A phenylalanine on a β-strand offered a broad aromatic face at this site, flanked by loops and a leucine-bearing helix. It belonged to the target, a ribosome maturation factor RimM PRC barrel domain-containing protein from Candidatus Cloacimonadota.

Target sequence: MKHPPLIGIGKLGRQNADGFHPVMIKPEYRSVFSELEDLYLIFNSDRVFYVTISERMRKDNKTWIKLKEDGVSEEQFLHKDVVIAIDETAIETEETSLNYLIGYQVIFAGEELGIVEDFFFNGAQDVLQIVDSKGTEYLVPFVDYYIDTVIDNLRCVILQNALDLVALYKVEAKKK

Starting 63-residue minibinder: SLERMMRKLEAYLEMLQALLENLIEEIEEQGSITGDQLERLEFLQASIRDTREYMAQVAREMQ

Folding the sequences together gives this model.
């Protein structure tokens, strides 16, 4: 069965009597791992399983996981070293969903408004934080109403319908 | 941190409320509402609602 490009993030140890596997996760992936619901197990050089974490615990300064799929223990019999892996593109999506936009030029009405400095989630959509050369901050929802086009090869974001936002923040900056 | 997230959400909520107030003034000056203004009004009201709900979730996690 085909799978996406995978990146190894750690190793899965043998199951204990209660059905838990100890895990060793590379330091750079511990934050990502703590939030995973699903992962891939790489047995032997070419055998890959997609599995779901059903339980987690900390014991003896180790992290332990229990897997939802019953057939995993049979496959683990075949191989001592089992690599934990995840979809390489899913990491980029989860860790860096709009992170790739940081540093992009933001253009409105043919003129540069500023640079994307950061972003955050409001509960429904992402919001871009844009800062101009004077330090003025603009908050722009990342939605079709305000976002005309993202042009990756030019590293820019084209806004539309943003006159109300721009006028508001210019007034707010003067009051401060 | 959750405190930093809350400050960002508060700033965004303030912005949305100001946009809503400005839109209402615009509509009152016109004496009527256009289709575009109605869509903006609905978006702003929904966004304010969503942001407040998310802020409540974040606040519970801060306890």
């Amino acid at each position: 069965m085909k799978h996406p490009p995978l990146i190894g993030i750690g190793k899965l140890g043998r199951q204990n009597a209660d059905g838990f596997h100890p895990v060793m996760i590379k330091p750079e992936y511990r934050s990502v791992f703590s939030e995973l619901e699903d992962l891939y197990l790489i047995f032997n050089s070419d055998r890959v399983f997609y599995v779901t974490i059903s339980e987690r615990m900390r014991k003896d300064n180790k992290t332990w996981i229990k897997l939802k799929e019953d057939g995993v223990s049979e496959e683990q019999f075949l191989h001592k070293d089992v690599v934990i892996a995840i979809d390489e593109t899913a990491i980029e999506t989860e860790e860096t969903s709009l992170n790739y936009l940081i540093g992009y030029q933001v253009i409105f009405a043919g003129e540069e408004l500023g640079i994307v400095e950061d972003f955050f989630f409001n509960g429904a959509q992402d919001v871009l934080q844009i800062v101009d050369s004077k330090g003025t901050e603009y908050l722009v929802p990342f939605v079709d109403y305000y976002i005309d086009t993202v042009i990756d090869n030019l590293r820019c974001v084209i806004l539309q319908n943003a006159l109300d936002l721009v006028a508001l923040y210019k007034v707010e900056a003067k009051k401060k | 941190s959750l405190e930093r997230m809350m400050r960002k959400l508060e700033a965004y909520l303030e912005m949305l409320q100001a946009l809503l107030e400005n839109l209402i003034e615009e509509i009152e000056e016109q004496g009527s509402i256009t289709g575009d203004q109605l869509e903006r009004l609905e978006f702003l009201q929904a966004s304010i609602r969503d942001t407040r709900e998310y802020m409540a979730q974040v606040a519970r996690e801060m306890q």

All structures and binding outcomes here were computed, not measured. Initially, the binder's first helix laid Leu9 and Tyr12 against target Phe120, while its second set Phe43 against target Pro141 and Val143. Below, residues numbered above 100 are the target's, and the rest are the binder's.

## Step 1: positions 8 and 50

The bottom line on p.Lys8Arg with p.Asp50Leu was poorer predicted binding. Arg8 kept lysine's salt bridge to target Asp118 and hydrogen bond to Gln129 but no longer packed against the latter, while Leu50 still rested on Ala124. Elsewhere, binder Arg40 lost its salt bridge to Asp164. Neither edit could be blamed alone.

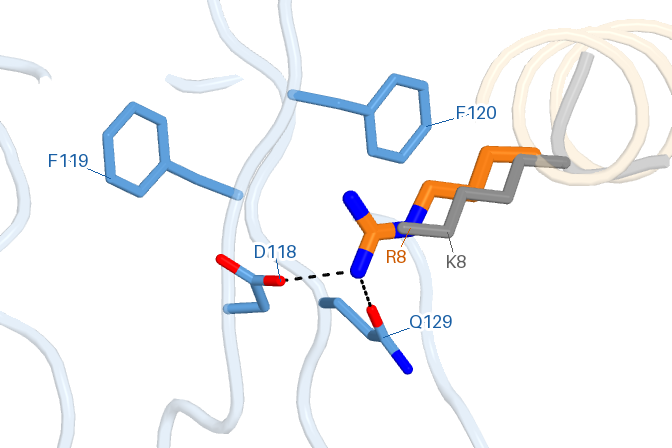
The p.Lys8Arg edit near target Asp118, Phe120 and Gln129, with the old side chain gray, the new orange and target residues blue. These views use one predicted model apiece and draw its polar contacts as dashes; some don't hold up in repeat predictions, and the text doesn't count them.

## Step 2: positions 18, 19 and 43

There was reason to expect that p.Ala18Gln, p.Leu19Tyr and p.Phe43Leu together made binding weaker. Gln18 and Tyr19 kept the same partners on the target helix, but Leu43 left Pro141 and Val143 for Tyr145 and Tyr146. An aromatic ring may have suited that nonpolar patch better.

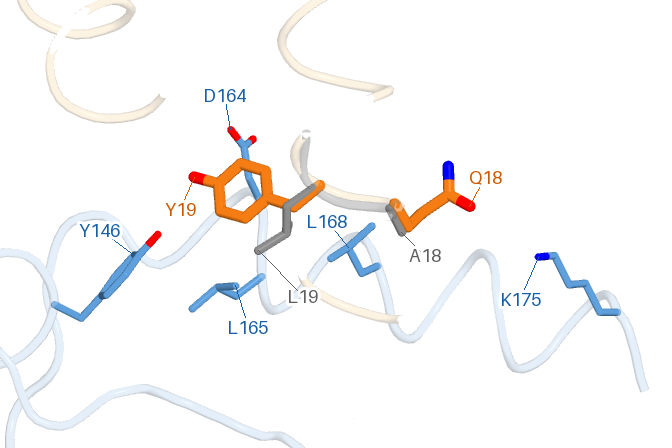
The p.Leu19Tyr and p.Ala18Gln edits near target Asp164, Leu165 and Leu168.

## Step 3: positions 8 and 57

Should p.Lys8Asn and p.Gln57Lys be made, the prediction ran, recognition of the target would improve. Asn8 gave up the Asp118 salt bridge but still touched Phe120 and hydrogen-bonded to Gln129, suggesting that a short amide sufficed. Position 57 had no lasting contact before or after. The contacts left the gain unexplained, and both edits entered the running best.

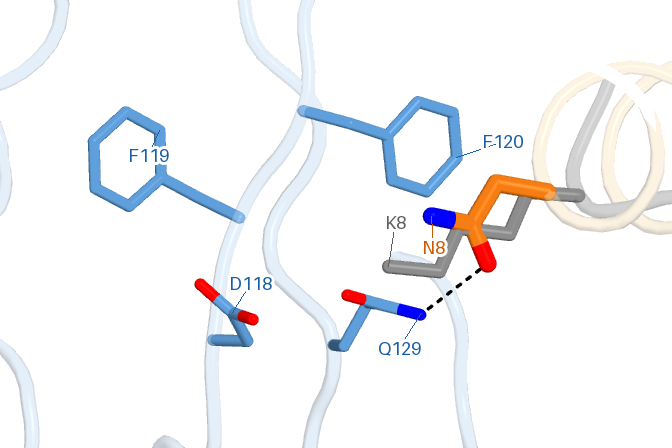
The p.Lys8Asn edit near target Asp118, Phe120 and Gln129.

## Step 4: positions 9 and 54

For p.Leu9Pro with p.Tyr54Gln, the computed verdict was far poorer binding, and the binder could not be placed reliably. Leu9 had covered target Phe120 and Asn122, and Tyr54 the stretch from Phe121 to Gly123. Proline, lacking a backbone amide hydrogen, plausibly disrupted the first helix.

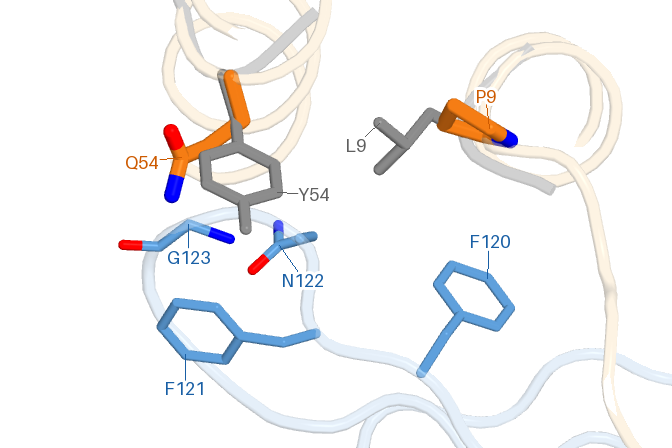
The p.Tyr54Gln and p.Leu9Pro edits, laid onto the earlier design's pose, near target Phe120 to Gly123.

## Step 5: positions 5, 18 and 40

Together, p.Met5Gln, p.Ala18Ile and p.Arg40Gly were expected to make binding much weaker. Position 5 stayed without a stable partner, and Ile18 reached target Glu172 as well as Leu168. Gly40 surrendered arginine's contacts with Tyr145 and Asp164, while binder Leu19, Asp36 and Phe43 also lost interactions, suggesting a wider loosening.

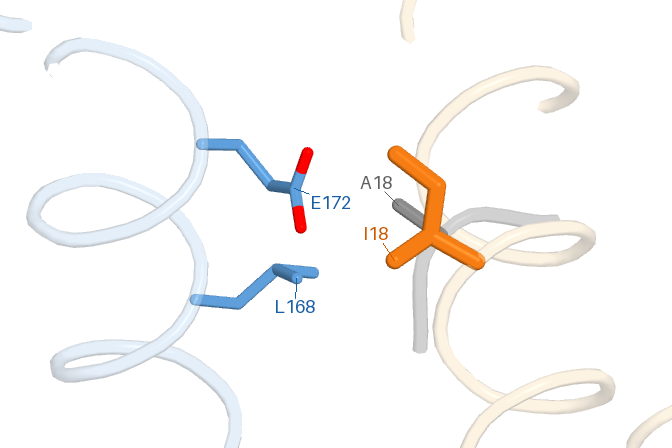
The p.Ala18Ile edit near target Leu168 and Glu172.

## Step 6: position 47

With p.Ser47Ala, recognition was predicted to improve. Both side chains only grazed target Asn122 and Gln125, but binder Tyr12 gained a hydrogen bond to Gln125 and Phe43 reached Tyr146. Alanine favors helices and has no hydroxyl to satisfy, which perhaps let these neighbors settle. The edit was carried forward.

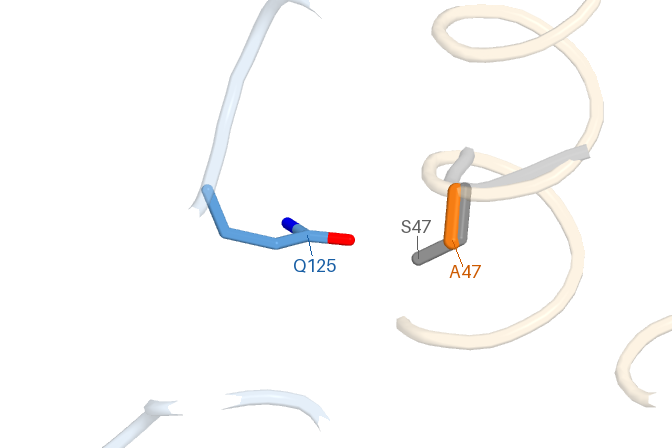
The p.Ser47Ala edit near target Gln125.

## Step 7: positions 5, 26 and 36

The bottom line on p.Met5Gln, p.Glu26Arg and p.Asp36Asn was far poorer modelled binding. Positions 5 and 26 held no persistent contacts either way. Asn36 lost aspartate's hydrogen bond to target Tyr145, while binder Glu39 and Phe43 slipped off Tyr145 and Tyr146, respectively. A looser hold on that loop may have contributed.

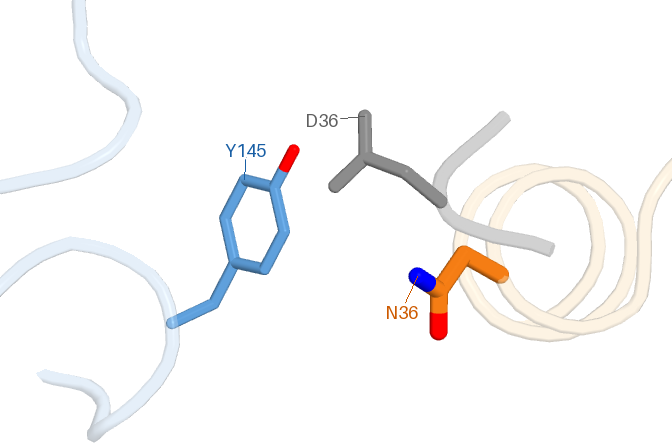
The p.Asp36Asn edit near target Tyr145.

## Step 8: positions 50 and 54

There was reason to expect that p.Asp50Arg with p.Tyr54Phe made binding much weaker, and no dependable arrangement of the complex emerged. The original residues had lined target Phe121 to Ala124. Either a longer, oppositely charged side chain or the missing hydroxyl could have been responsible.

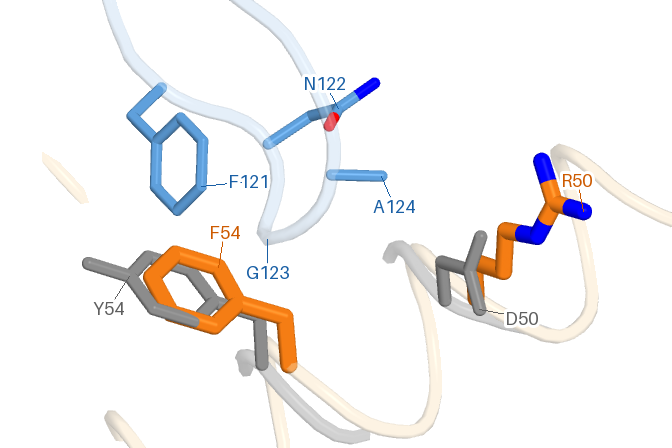
The p.Tyr54Phe and p.Asp50Arg edits near target Phe121 to Ala124.

## Step 9: positions 11, 40 and 47

Should p.Ala11Gln, p.Arg40Asn and p.Ala47Thr be made, predicted recognition would deteriorate sharply. Gln11 gained a hydrogen bond to target Glu137 and leaned on Leu139, but Asn40 lost the Asp164 salt bridge, and binder Asp36 and Glu39 lost interactions with Tyr145. Thr47 still only brushed the target, although its branching may have disturbed Phe43, which left Gln125.

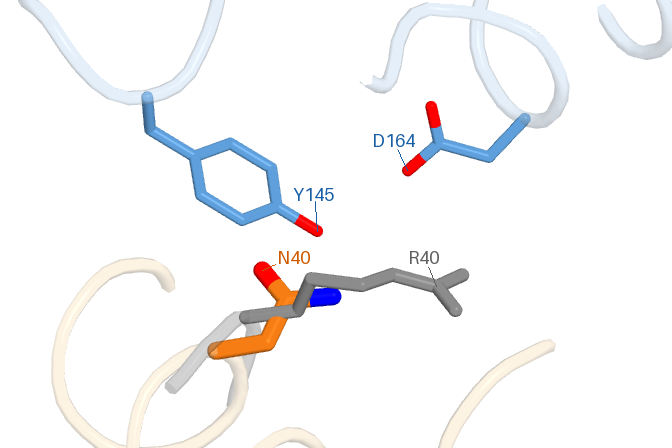
The p.Arg40Asn edit near target Tyr145 and Asp164.

## Step 10: positions 8, 36 and 54

For p.Asn8Lys, p.Asp36His and p.Tyr54Lys, the result was far poorer predicted binding. Lys8 regained target Asp118 but dropped the Gln129 hydrogen bond, and His36 touched Tyr145 without bonding to it. Lys54 retained only Asn122, so the restored salt bridge apparently could not offset the combined losses.

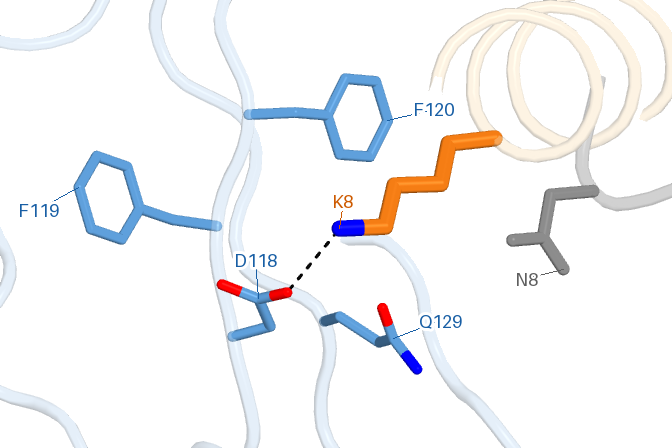
The p.Asn8Lys edit near target Asp118, Phe120 and Gln129.

## Step 11: positions 12, 19 and 39

The edits p.Tyr12Asn, p.Leu19Ser and p.Glu39His were expected to weaken binding greatly, and the binder's placement became uncertain. Tyr12 had nestled among target Phe120, Val127, Leu139 and Pro141, Leu19 against Leu165 and Leu168, and Glu39 against Tyr145. Small polar residues at 12 and 19 probably left hydrophobic surface uncovered.

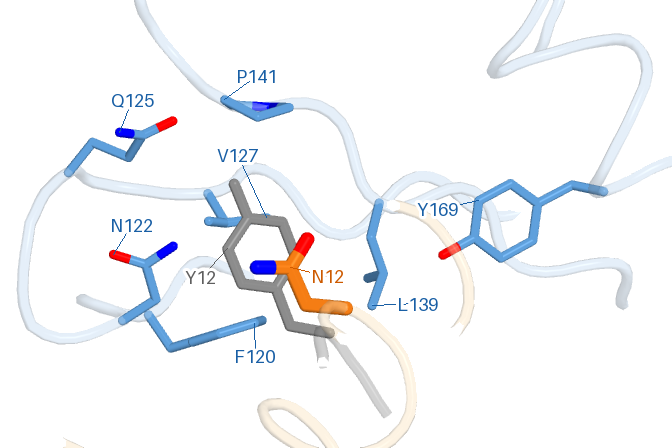
The p.Tyr12Asn edit near target Phe120, Val127, Leu139 and Pro141.

## Step 12: position 4

With p.Arg4Lys, recognition was predicted to continue essentially unaltered. Lysine reproduced arginine's salt bridge to target Asp118, suggesting that either positive side chain served. The running best kept Arg4.

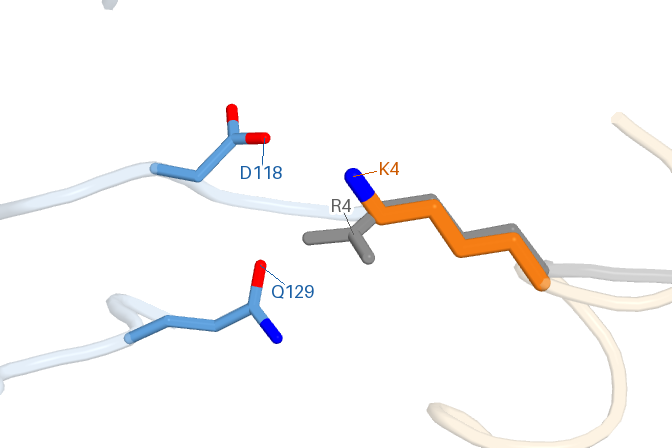
The p.Arg4Lys edit near target Asp118 and Gln129.

## Step 13: positions 12, 22 and 50

The computed bottom line on p.Tyr12Trp, p.Asn22Tyr and p.Asp50Pro was far poorer binding, with no trustworthy bound structure. Tryptophan may have overfilled the space where Tyr12 hydrogen-bonded to target Gln125, or proline may have bent the second helix beside Ala124. Asn22 had only skimmed Leu168.

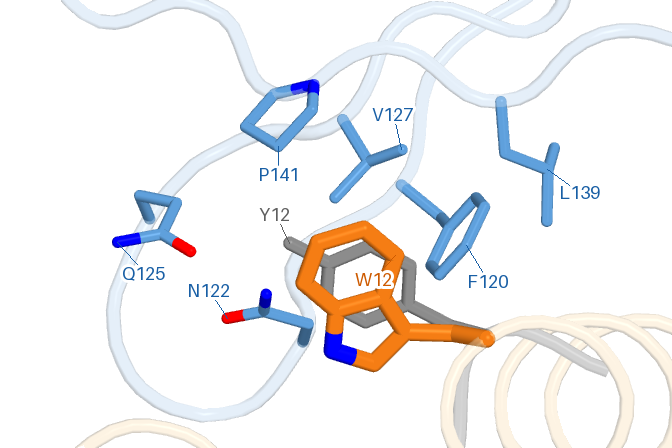
The p.Tyr12Trp edit near target Phe120, Gln125, Val127 and Leu139.

## Step 14: positions 36, 40 and 52

There was reason to expect that p.Asp36Asn, p.Arg40Gly and p.Arg52Lys made binding stronger, and all three joined the running best. Asn36 exchanged target Tyr145 for a hydrogen bond to Asn161, Gly40 abandoned the Asp164 salt bridge, and position 52 remained without a firm contact. Binder Glu26 came near the similarly charged Asp164.

Both p.Asp36Asn and p.Arg40Gly had appeared separately in unfavorable combinations. Removing arginine perhaps freed Asn36 to reach a new partner, but those earlier combinations also shared p.Met5Gln, so the cause remained open.

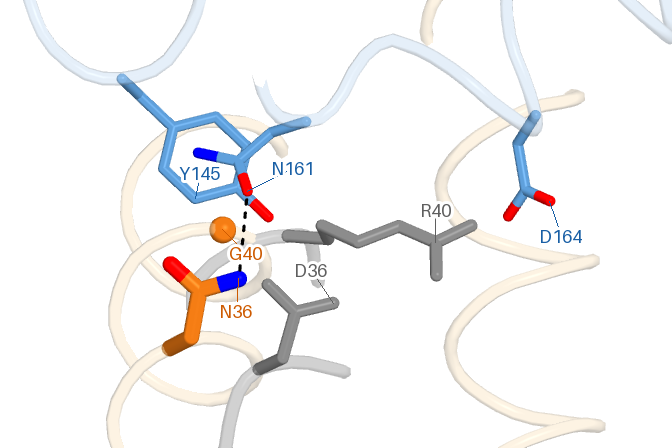
The p.Asp36Asn and p.Arg40Gly edits near target Tyr145, Asn161 and Asp164.

## Step 15: position 54

Should p.Tyr54Phe be made, modelled recognition would stay about the same, and the edit was not retained. Phe54 kept target Asn122 and Gly123 but lost Phe121, and binder Met15 lost Leu165. The hydroxyl seemed dispensable, casting suspicion on p.Asp50Arg in step 8, albeit in a different background.

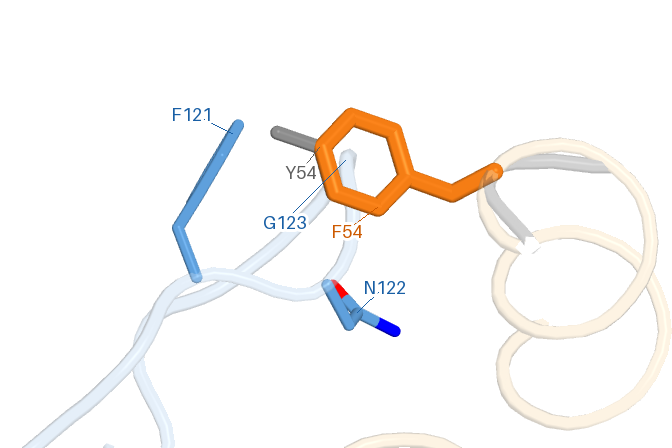
The p.Tyr54Phe edit near target Phe121, Asn122 and Gly123.

## Step 16: positions 36 and 54

For p.Asn36Arg with p.Tyr54Lys, the verdict was poorer predicted binding. Arg36 touched target Asn161 without the hydrogen bond, and Lys54 again held only Asn122. A flexible chain probably covered this loop less well than a flat ring.

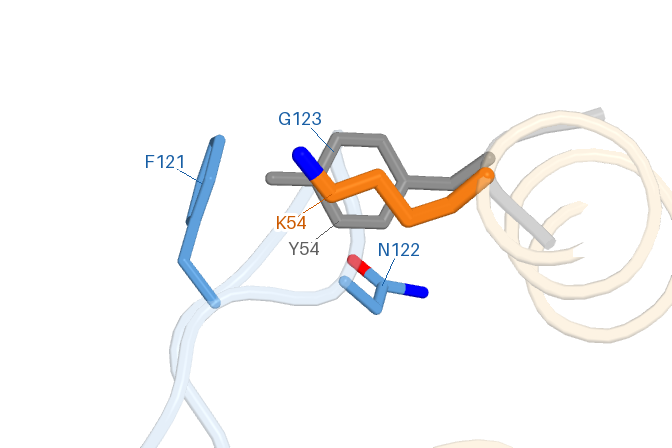
The p.Tyr54Lys edit near target Phe121, Asn122 and Gly123.

## What the predictions favored

The overall best design came from step 14 and was predicted to bind far better than the start. It carried p.Lys8Asn, p.Asp36Asn, p.Arg40Gly, p.Ser47Ala, p.Arg52Lys and p.Gln57Lys.

Final sequence: SLERMMRNLEAYLEMLQALLENLIEEIEEQGSITGNQLEGLEFLQAAIRDTKEYMAKVAREMQ

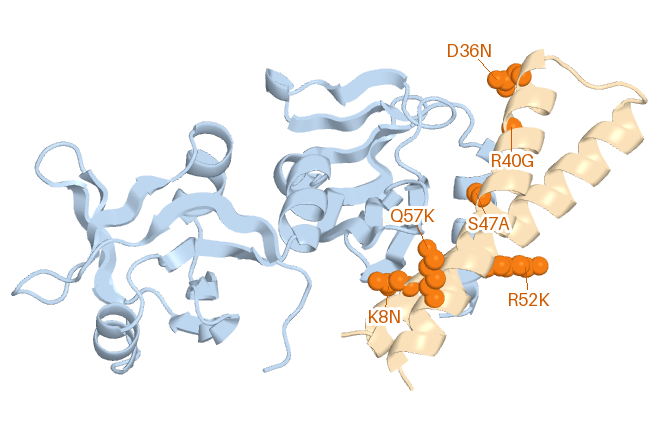
The whole final complex, with the target pale blue, the binder pale orange and side chains differing from the start as orange spheres.

The predictions favored a hydrophobic center on the binder: Leu9 and Tyr12 over target Phe120, Met15 and Leu19 against Leu165, and Phe43 on Pro141 and Val143. Around it, they favored alanine at 47, an aromatic ring at 54, and short amides at 8 and 36 for target Gln129 and Asn161, with Asn36 accompanied by Gly40. Either arginine or lysine at 4 paired with target Asp118.

They disfavored combinations containing helix prolines, smaller or bulkier replacements for Tyr12 and Leu19, lysine at 54, or substitutions of Asp50. Only the edits at 4, 47 and 54 to lysine, alanine and phenylalanine were tested alone, so the other preferences remained inferences from contacts and grouped edits.